# Fitting a nanobody to the loops of a phosphatase

How can one binder suit a surface where oily side chains, small polar groups and charges of both signs lie close together? Covering a nonpolar group usually helps binding, but taking water from a charged neighbour is costly unless a new partner replaces it. That is the problem posed by this loop-rich site on a protein-tyrosine-phosphatase from Neptunomonas.

Target sequence: MLRRIFEKVLKSEPESKVLVVCMENICRSPMAEGALKRQLELAGVGTRVKVESAGVIVSAPRSLPDVRAVSVSQTWNIDIRKVRSRKISTEDFFDYDYILAADQPVLNKLIAIKPANAHAVLSLFLTFAGNNEHADLPDPYFGTRAGFETIMDLIGGAAPSIVDRIVQEKLTPKG

Starting nanobody (VHH): DVQLQASGGGSVQAGGSLRLSCVASQNILTFLYMGWYRQVPGSQRERVALINDKGAAYAGSVEGRFTISRDNAKNSIYLQMNNLKPEDSAVYYCRAVLDDDYWGQGTQVTVSS

Backbone model:
């Protein structure tokens, strides 16, 4: 019994961890979490990299994702229905290698609250993917379904580059 | 230092209307967004309606019955609540988001059947 518990603990440790952060954790970051998880699975490294999402200012913790975010993600074969909103914690800056912000206001907040001795790399989601501009994921909440489709296009287009970068920087080669 | 003052709650019969007000201590155009939330004792606080300079968004349970609006000159937002139902009974809070989030004190809404 103790050997099996110890093996489960060792087996559950990923080589790298990524946190995607938006304002409330109900639209952009759940969609991005799902897209990155799917891309990691397609790349054969789904158990080696953990992906989660959080919000910087979460008004209603444990909320379901926005129904438009769920619907649009499903058209990409991404299921985010089990994601629940949570606020980013101080521990996250120590637990995650990368914390990727949806937009500049979120990144500014992350910079302001990051402990000085934390190792997490803070970046904009699209900048991390290699976009040459300060390319925000615009907040789709106050718009229509079309805004969510635009965001999903941006997220889906970025996900392969983000995964490739994490693999190159953090994963040991398999030979 | 942002202060929000919510008012306008009260008791009403089902099918009735109420209008909530929230006055901010500063220019509301500086906020990323503002909104109304509600909480029933023992439950999680839930989003009711949000507003920014681009538009408004509503929880599905209130869409078509509630309207959020703002008056920039009075640094205020409002929630017009029509066709009220007993399940709308809650303490309603206003919120503003800037460099952090700021909450008003609650105002009680009670809808009797």

Every structure here is computed, and every shift in binding is a prediction rather than a measurement. Residues are numbered sequentially along each chain, not by an antibody scheme.

At the start, the binder's Y33, L50, N52 and A57 cover a patch formed by target M23, Y141 and F142. Target E24 takes a hydrogen bond from binder Y33 and salt bridges from R47 and R95. Binder Y37, R95 and W103 gather around target S59, while the CDR3 aspartates D99, D100 and D101 reach target K109 or I57. Each mutant is built from and compared with the current lead, initially this starting design.

## CDR2 and its neighbouring loops

Q: How does N52→I/D101→Y fare, with one change in CDR2 and one in CDR3?

A: It ranks about the same, and the current lead stays. Originally N52 rests against target F142 and D101 against target I57. The mutant docks differently: I52 meets target N131, G157 and A158, while Y101 lies against target A146 and hydrogen-bonds to its backbone and to T150. The tie therefore says little about how these side chains suit the original site.

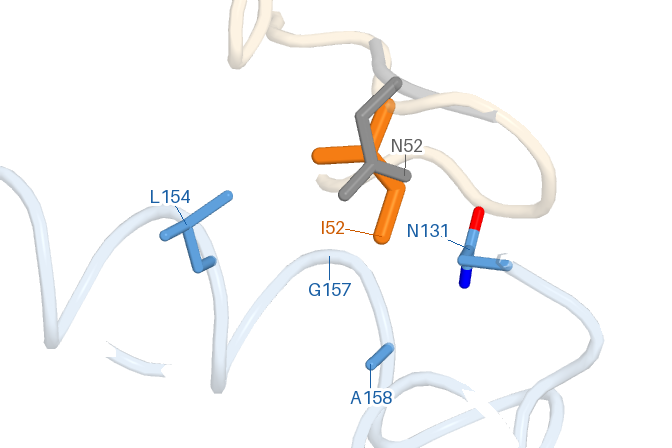
N52→I near target N131, L154, G157 and A158, with the old binder laid onto the new pose (old side chain gray, new one orange, target residues blue). These views use one predicted model apiece and draw its polar contacts as dashes; some don't hold up in repeat predictions, and the text doesn't count them.

Q: What does L50→I/I51→L do within CDR2?

A: The mutant is predicted to bind worse. L50 lies against target Y141 and F142, and I51 only grazes F142; after the swap, no reliable docking emerges. Composition is unchanged, so side-chain branching probably matters, though either position could be responsible.

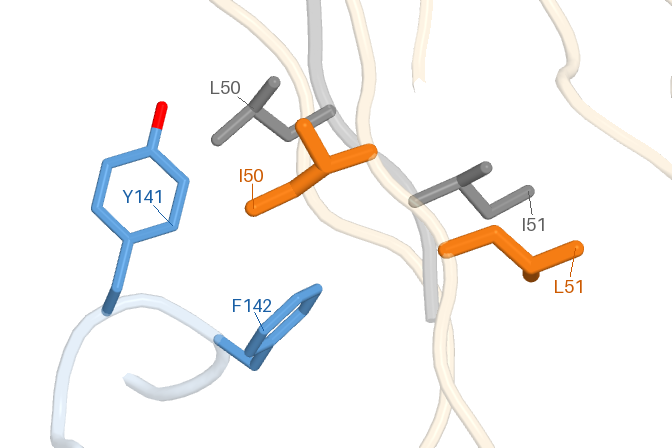
L50→I/I51→L beside target Y141 and F142.

## CDR1 and CDR3 near target M23 and I57

Q: What happens with L32→R/D101→E?

A: This pair ranks worse. In the current lead, L32 in CDR1 brushes target M23 and D101 leans on target I57. The mutant cannot be placed with confidence. A new charge or a longer acid may fit poorly beside these nonpolar residues, but the two effects cannot be separated.

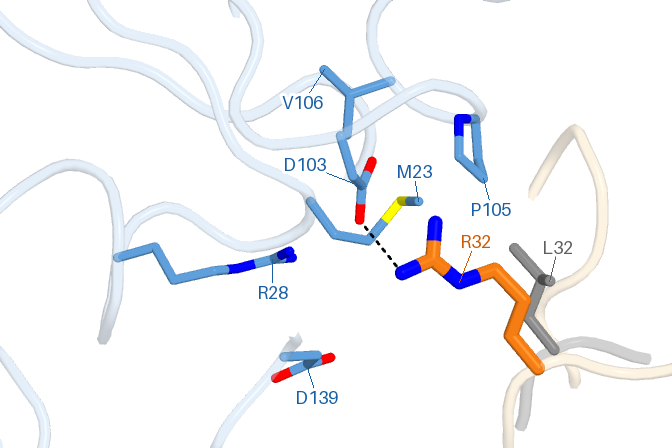
L32→R amid target residues including M23, R28, P105 and D139.

Q: How does V97→T in CDR3 compare?

A: It is expected to be a weaker binder. V97 makes light contact with target M23 and I57, and the mutant has no dependable placement. Threonine keeps valine's shape but trades a methyl for a hydroxyl, which suggests that this spot prefers a nonpolar group.

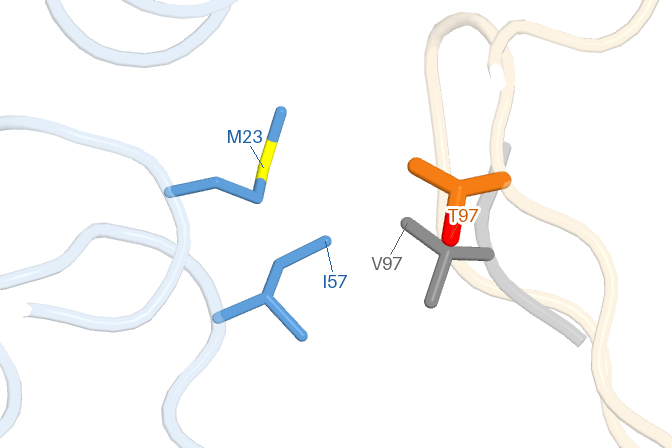
V97→T with target M23 and I57.

## Around target F142

Q: What is the effect of I51→M in CDR2?

A: The mutant is predicted to bind better and becomes the current lead, carrying M51 forward. Both side chains only skim target F142, so direct contact does not explain the gain; flexible methionine may help the loop settle. In this lead, binder L32 rests on target P105, and D100 only brushes target I57 and its former salt-bridge partner K109.

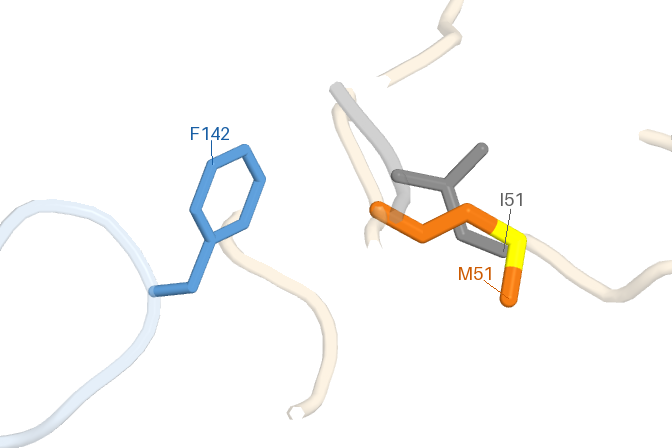
I51→M near target F142.

Q: What about G55→L, further along CDR2?

A: It ranks far worse. G55 sits at the fringe of target F142, and with leucine no convincing complex is modelled. Glycine allows backbone angles that other residues resist, so the loop may need its flexibility or its small size.

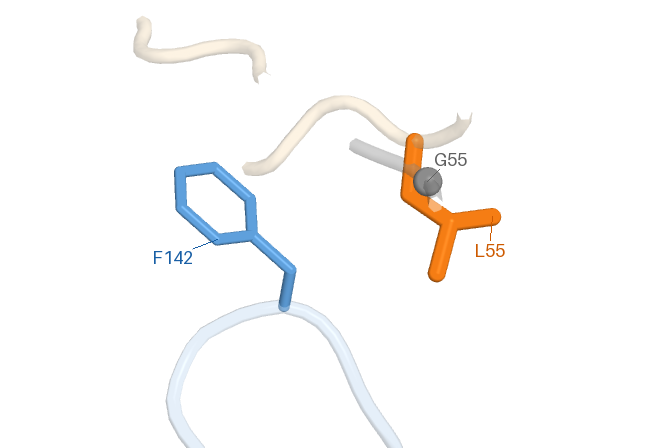
G55→L near target F142.

Q: How does CDR1 respond to L32→I/Y33→R?

A: The mutant is expected to be a far weaker binder. L32 contacts target P105, while Y33 lies against target M23 and F142 and hydrogen-bonds to E24. The mutant's position is uncertain. Arginine could pair with an acid but would poorly replace an aromatic ring, a plausible cost that cannot be separated from the change at 32.

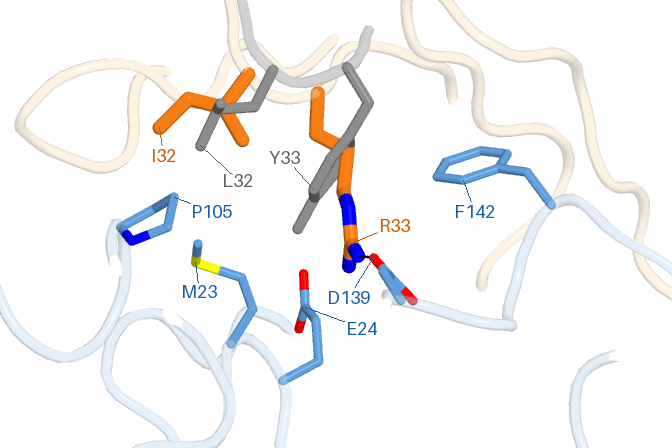
L32→I/Y33→R with target M23, E24, P105, D139 and F142.

## The edges of the interface

Q: What comes of D100→Y in CDR3?

A: It is predicted to bind far worse. D100 only lightly touches target I57 and K109, yet the mutant finds no clear binding position. The acid may offer useful attraction to the lysine even at a distance, or the ring may be too bulky.

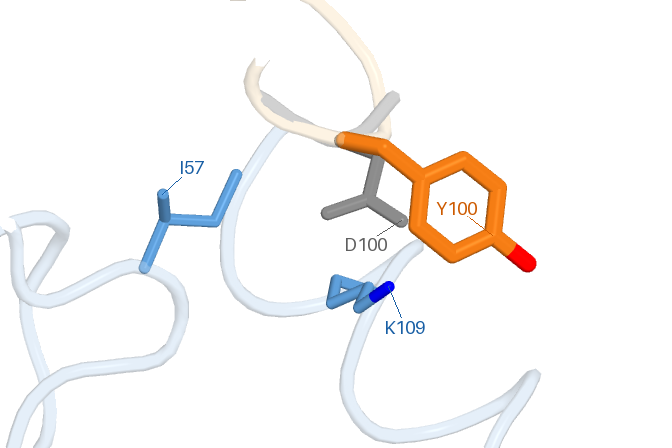
D100→Y beside target I57 and K109.

Q: Where does M51→Y/G55→Q in CDR2 rank?

A: It ranks worse. Both original residues graze target F142, and the new contacts cannot be reliably assigned. Losing glycine may again strain the loop, although a rigid ring at 51 could also interfere.

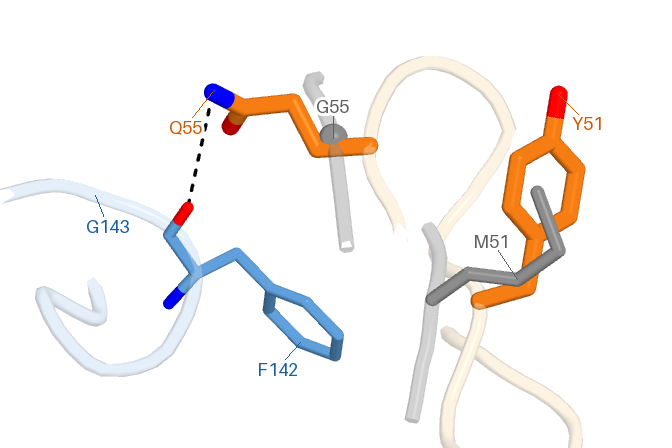
M51→Y/G55→Q near target F142 and G143.

## CDR2 and the target's aromatic pair

Q: What does N52→R do?

A: This mutant is expected to be a much weaker binder. N52 sits against target F142, whereas arginine yields no trustworthy docking. A long, charged side chain probably fits poorly here. The earlier I52 mutant held its rank only in another pose, so it does not show that this contact tolerates replacement.

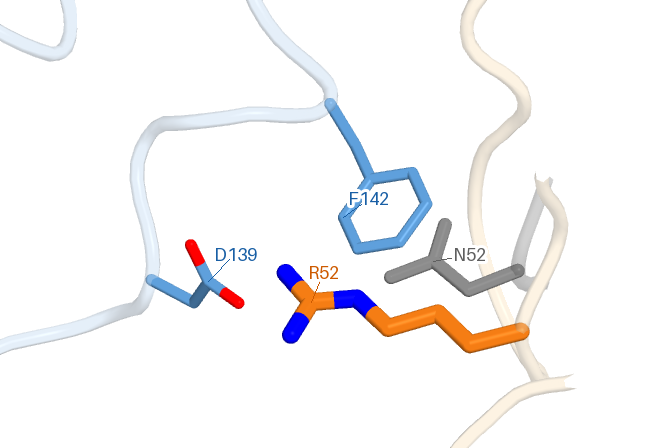
N52→R with target D139 and F142.

Q: How does L50→P/A56→L fare?

A: It ranks far worse. L50 spans target Y141 and F142, while A56 scarcely reaches F142, and the mutant has no well-defined placement. Proline removes both leucine's reach and a backbone hydrogen-bond donor, which could distort the strand, but L56 may contribute too.

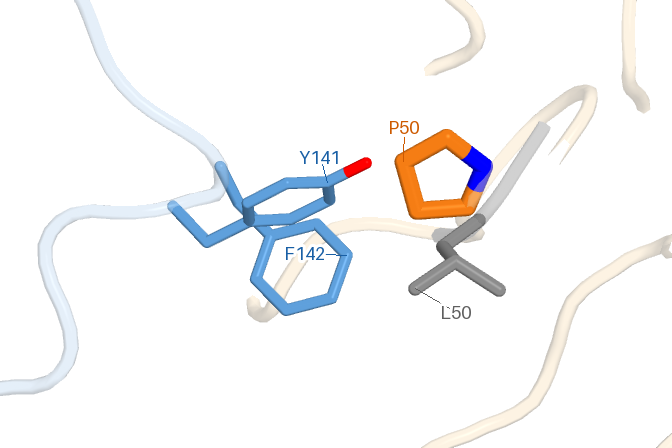
L50→P by target Y141 and F142, with the mutant laid onto the earlier design's pose.

Q: And A56→V alone?

A: Predicted binding is essentially unchanged, so the current lead keeps alanine. Either residue only brushes target F142, suggesting room for a little extra bulk that adds no useful contact.

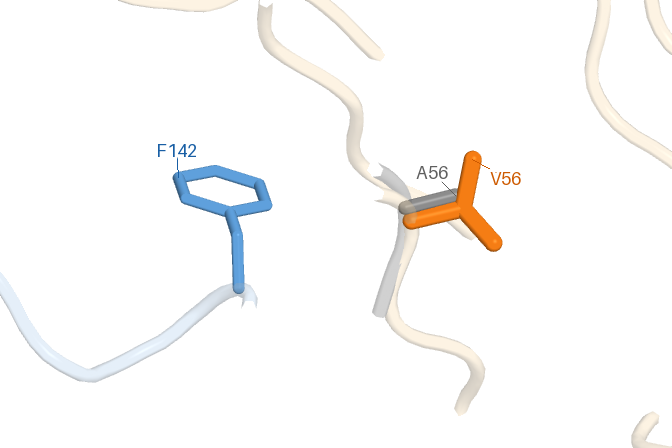
A56→V near target F142.

## Across CDR2 and CDR3

Q: What follows from L50→R/D100→T?

A: The mutant is predicted to bind far worse. It gives up the leucine against target Y141 and F142 and the acid near target K109, and no credible complex emerges. Either loss could matter, in keeping with the earlier mutants at both positions.

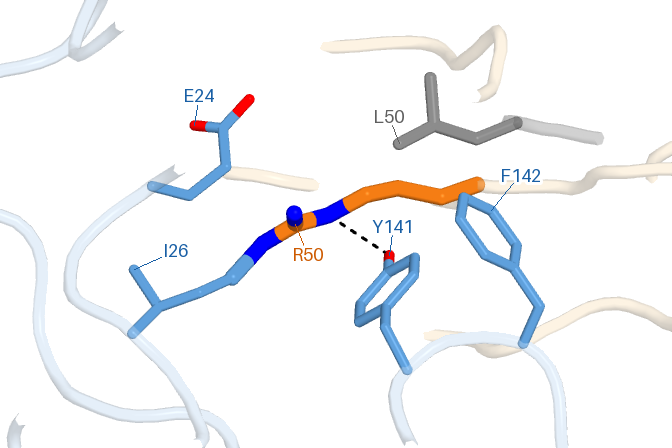
L50→R among target E24, I26, Y141 and F142.

Q: How does G55→K/D101→S compare?

A: It is expected to be a far weaker binder. G55 borders target F142 and D101 rests on target I57; where their replacements sit is unresolved. Every mutant lacking G55 ranks worse, which hints at a backbone requirement, though shortening residue 101 may also cost contact.

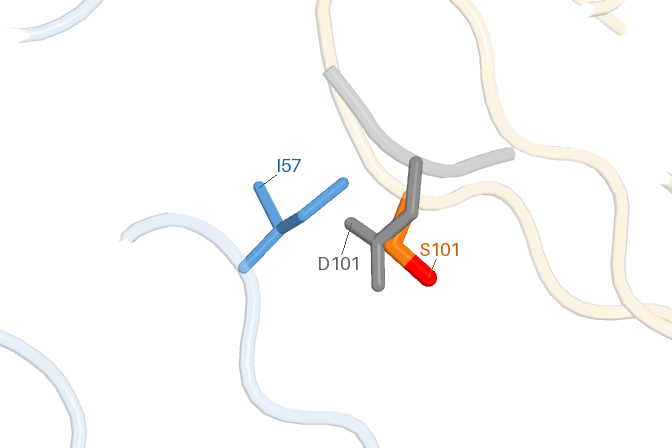
D101→S beside target I57.

Q: What happens with A56→F/R95→S?

A: The mutant ranks far better and becomes the current lead, with both changes kept. F56, like alanine, only skims target F142. S95 gives up the salt bridge to target E24 and makes no lasting target contact, and binder L32 loses its contact with target P105. Meanwhile the framework gains: Y37 meets target A60, Q44 lies against target R62, and R45 hydrogen-bonds to the backbone of target S59.

A smaller residue at 95 may let the framework settle onto this target loop, while binder R47 and Y33 still satisfy E24. Neither change is tested alone, however, so neither can take the credit.

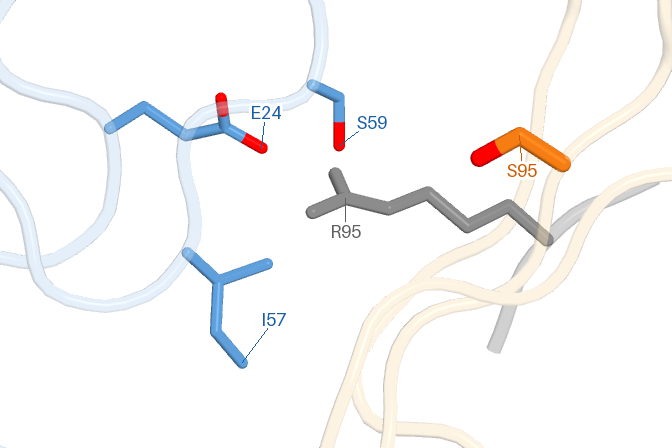
R95→S with target E24, I57 and S59.

## The whole interface

The best design overall carries I51→M/A56→F/R95→S. It is predicted to bind far better than the start, and its interface is modelled with confidence.

Final sequence: DVQLQASGGGSVQAGGSLRLSCVASQNILTFLYMGWYRQVPGSQRERVALMNDKGFAYAGSVEGRFTISRDNAKNSIYLQMNNLKPEDSAVYYCSAVLDDDYWGQGTQVTVSS

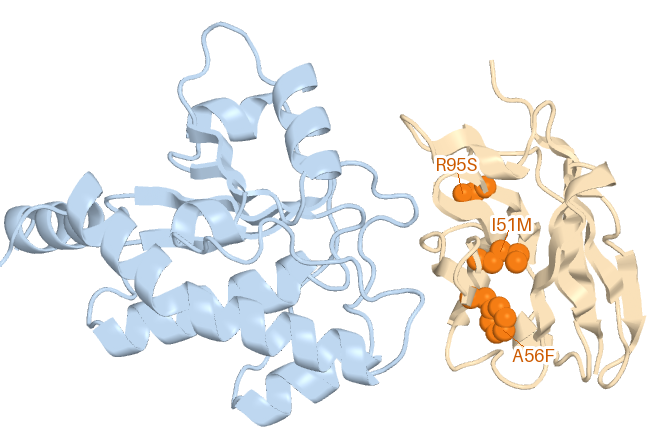
The whole final complex, with the target pale blue, the binder pale orange and side chains that differ from the start as orange spheres.

The predictions favor uncharged, well-fitting cover for target M23, Y141 and F142: an aromatic ring at binder position 33, leucine at 50, and compact N52 and A57. For target E24, they favor a hydrogen bond from Y33 and a salt bridge from R47; the additional bridge from R95 is dispensable, at least alongside F56.

Along the target loop from I57 to R62, they favor nonpolar V97, the contact and hydrogen bond of D101, and framework support from Y37, Q44, R45 and W103. Near target K109, they favor keeping binder D99's backbone hydrogen bond and the acid at 100. Methionine at 51, glycine at 55 and the F56/S95 pair are preferred despite little direct contact.

They argue against a polar residue at 97, arginine at 52, tyrosine at 100 and replacing G55. Disturbing L50 or Y33 also looks risky, although that evidence comes only from paired changes.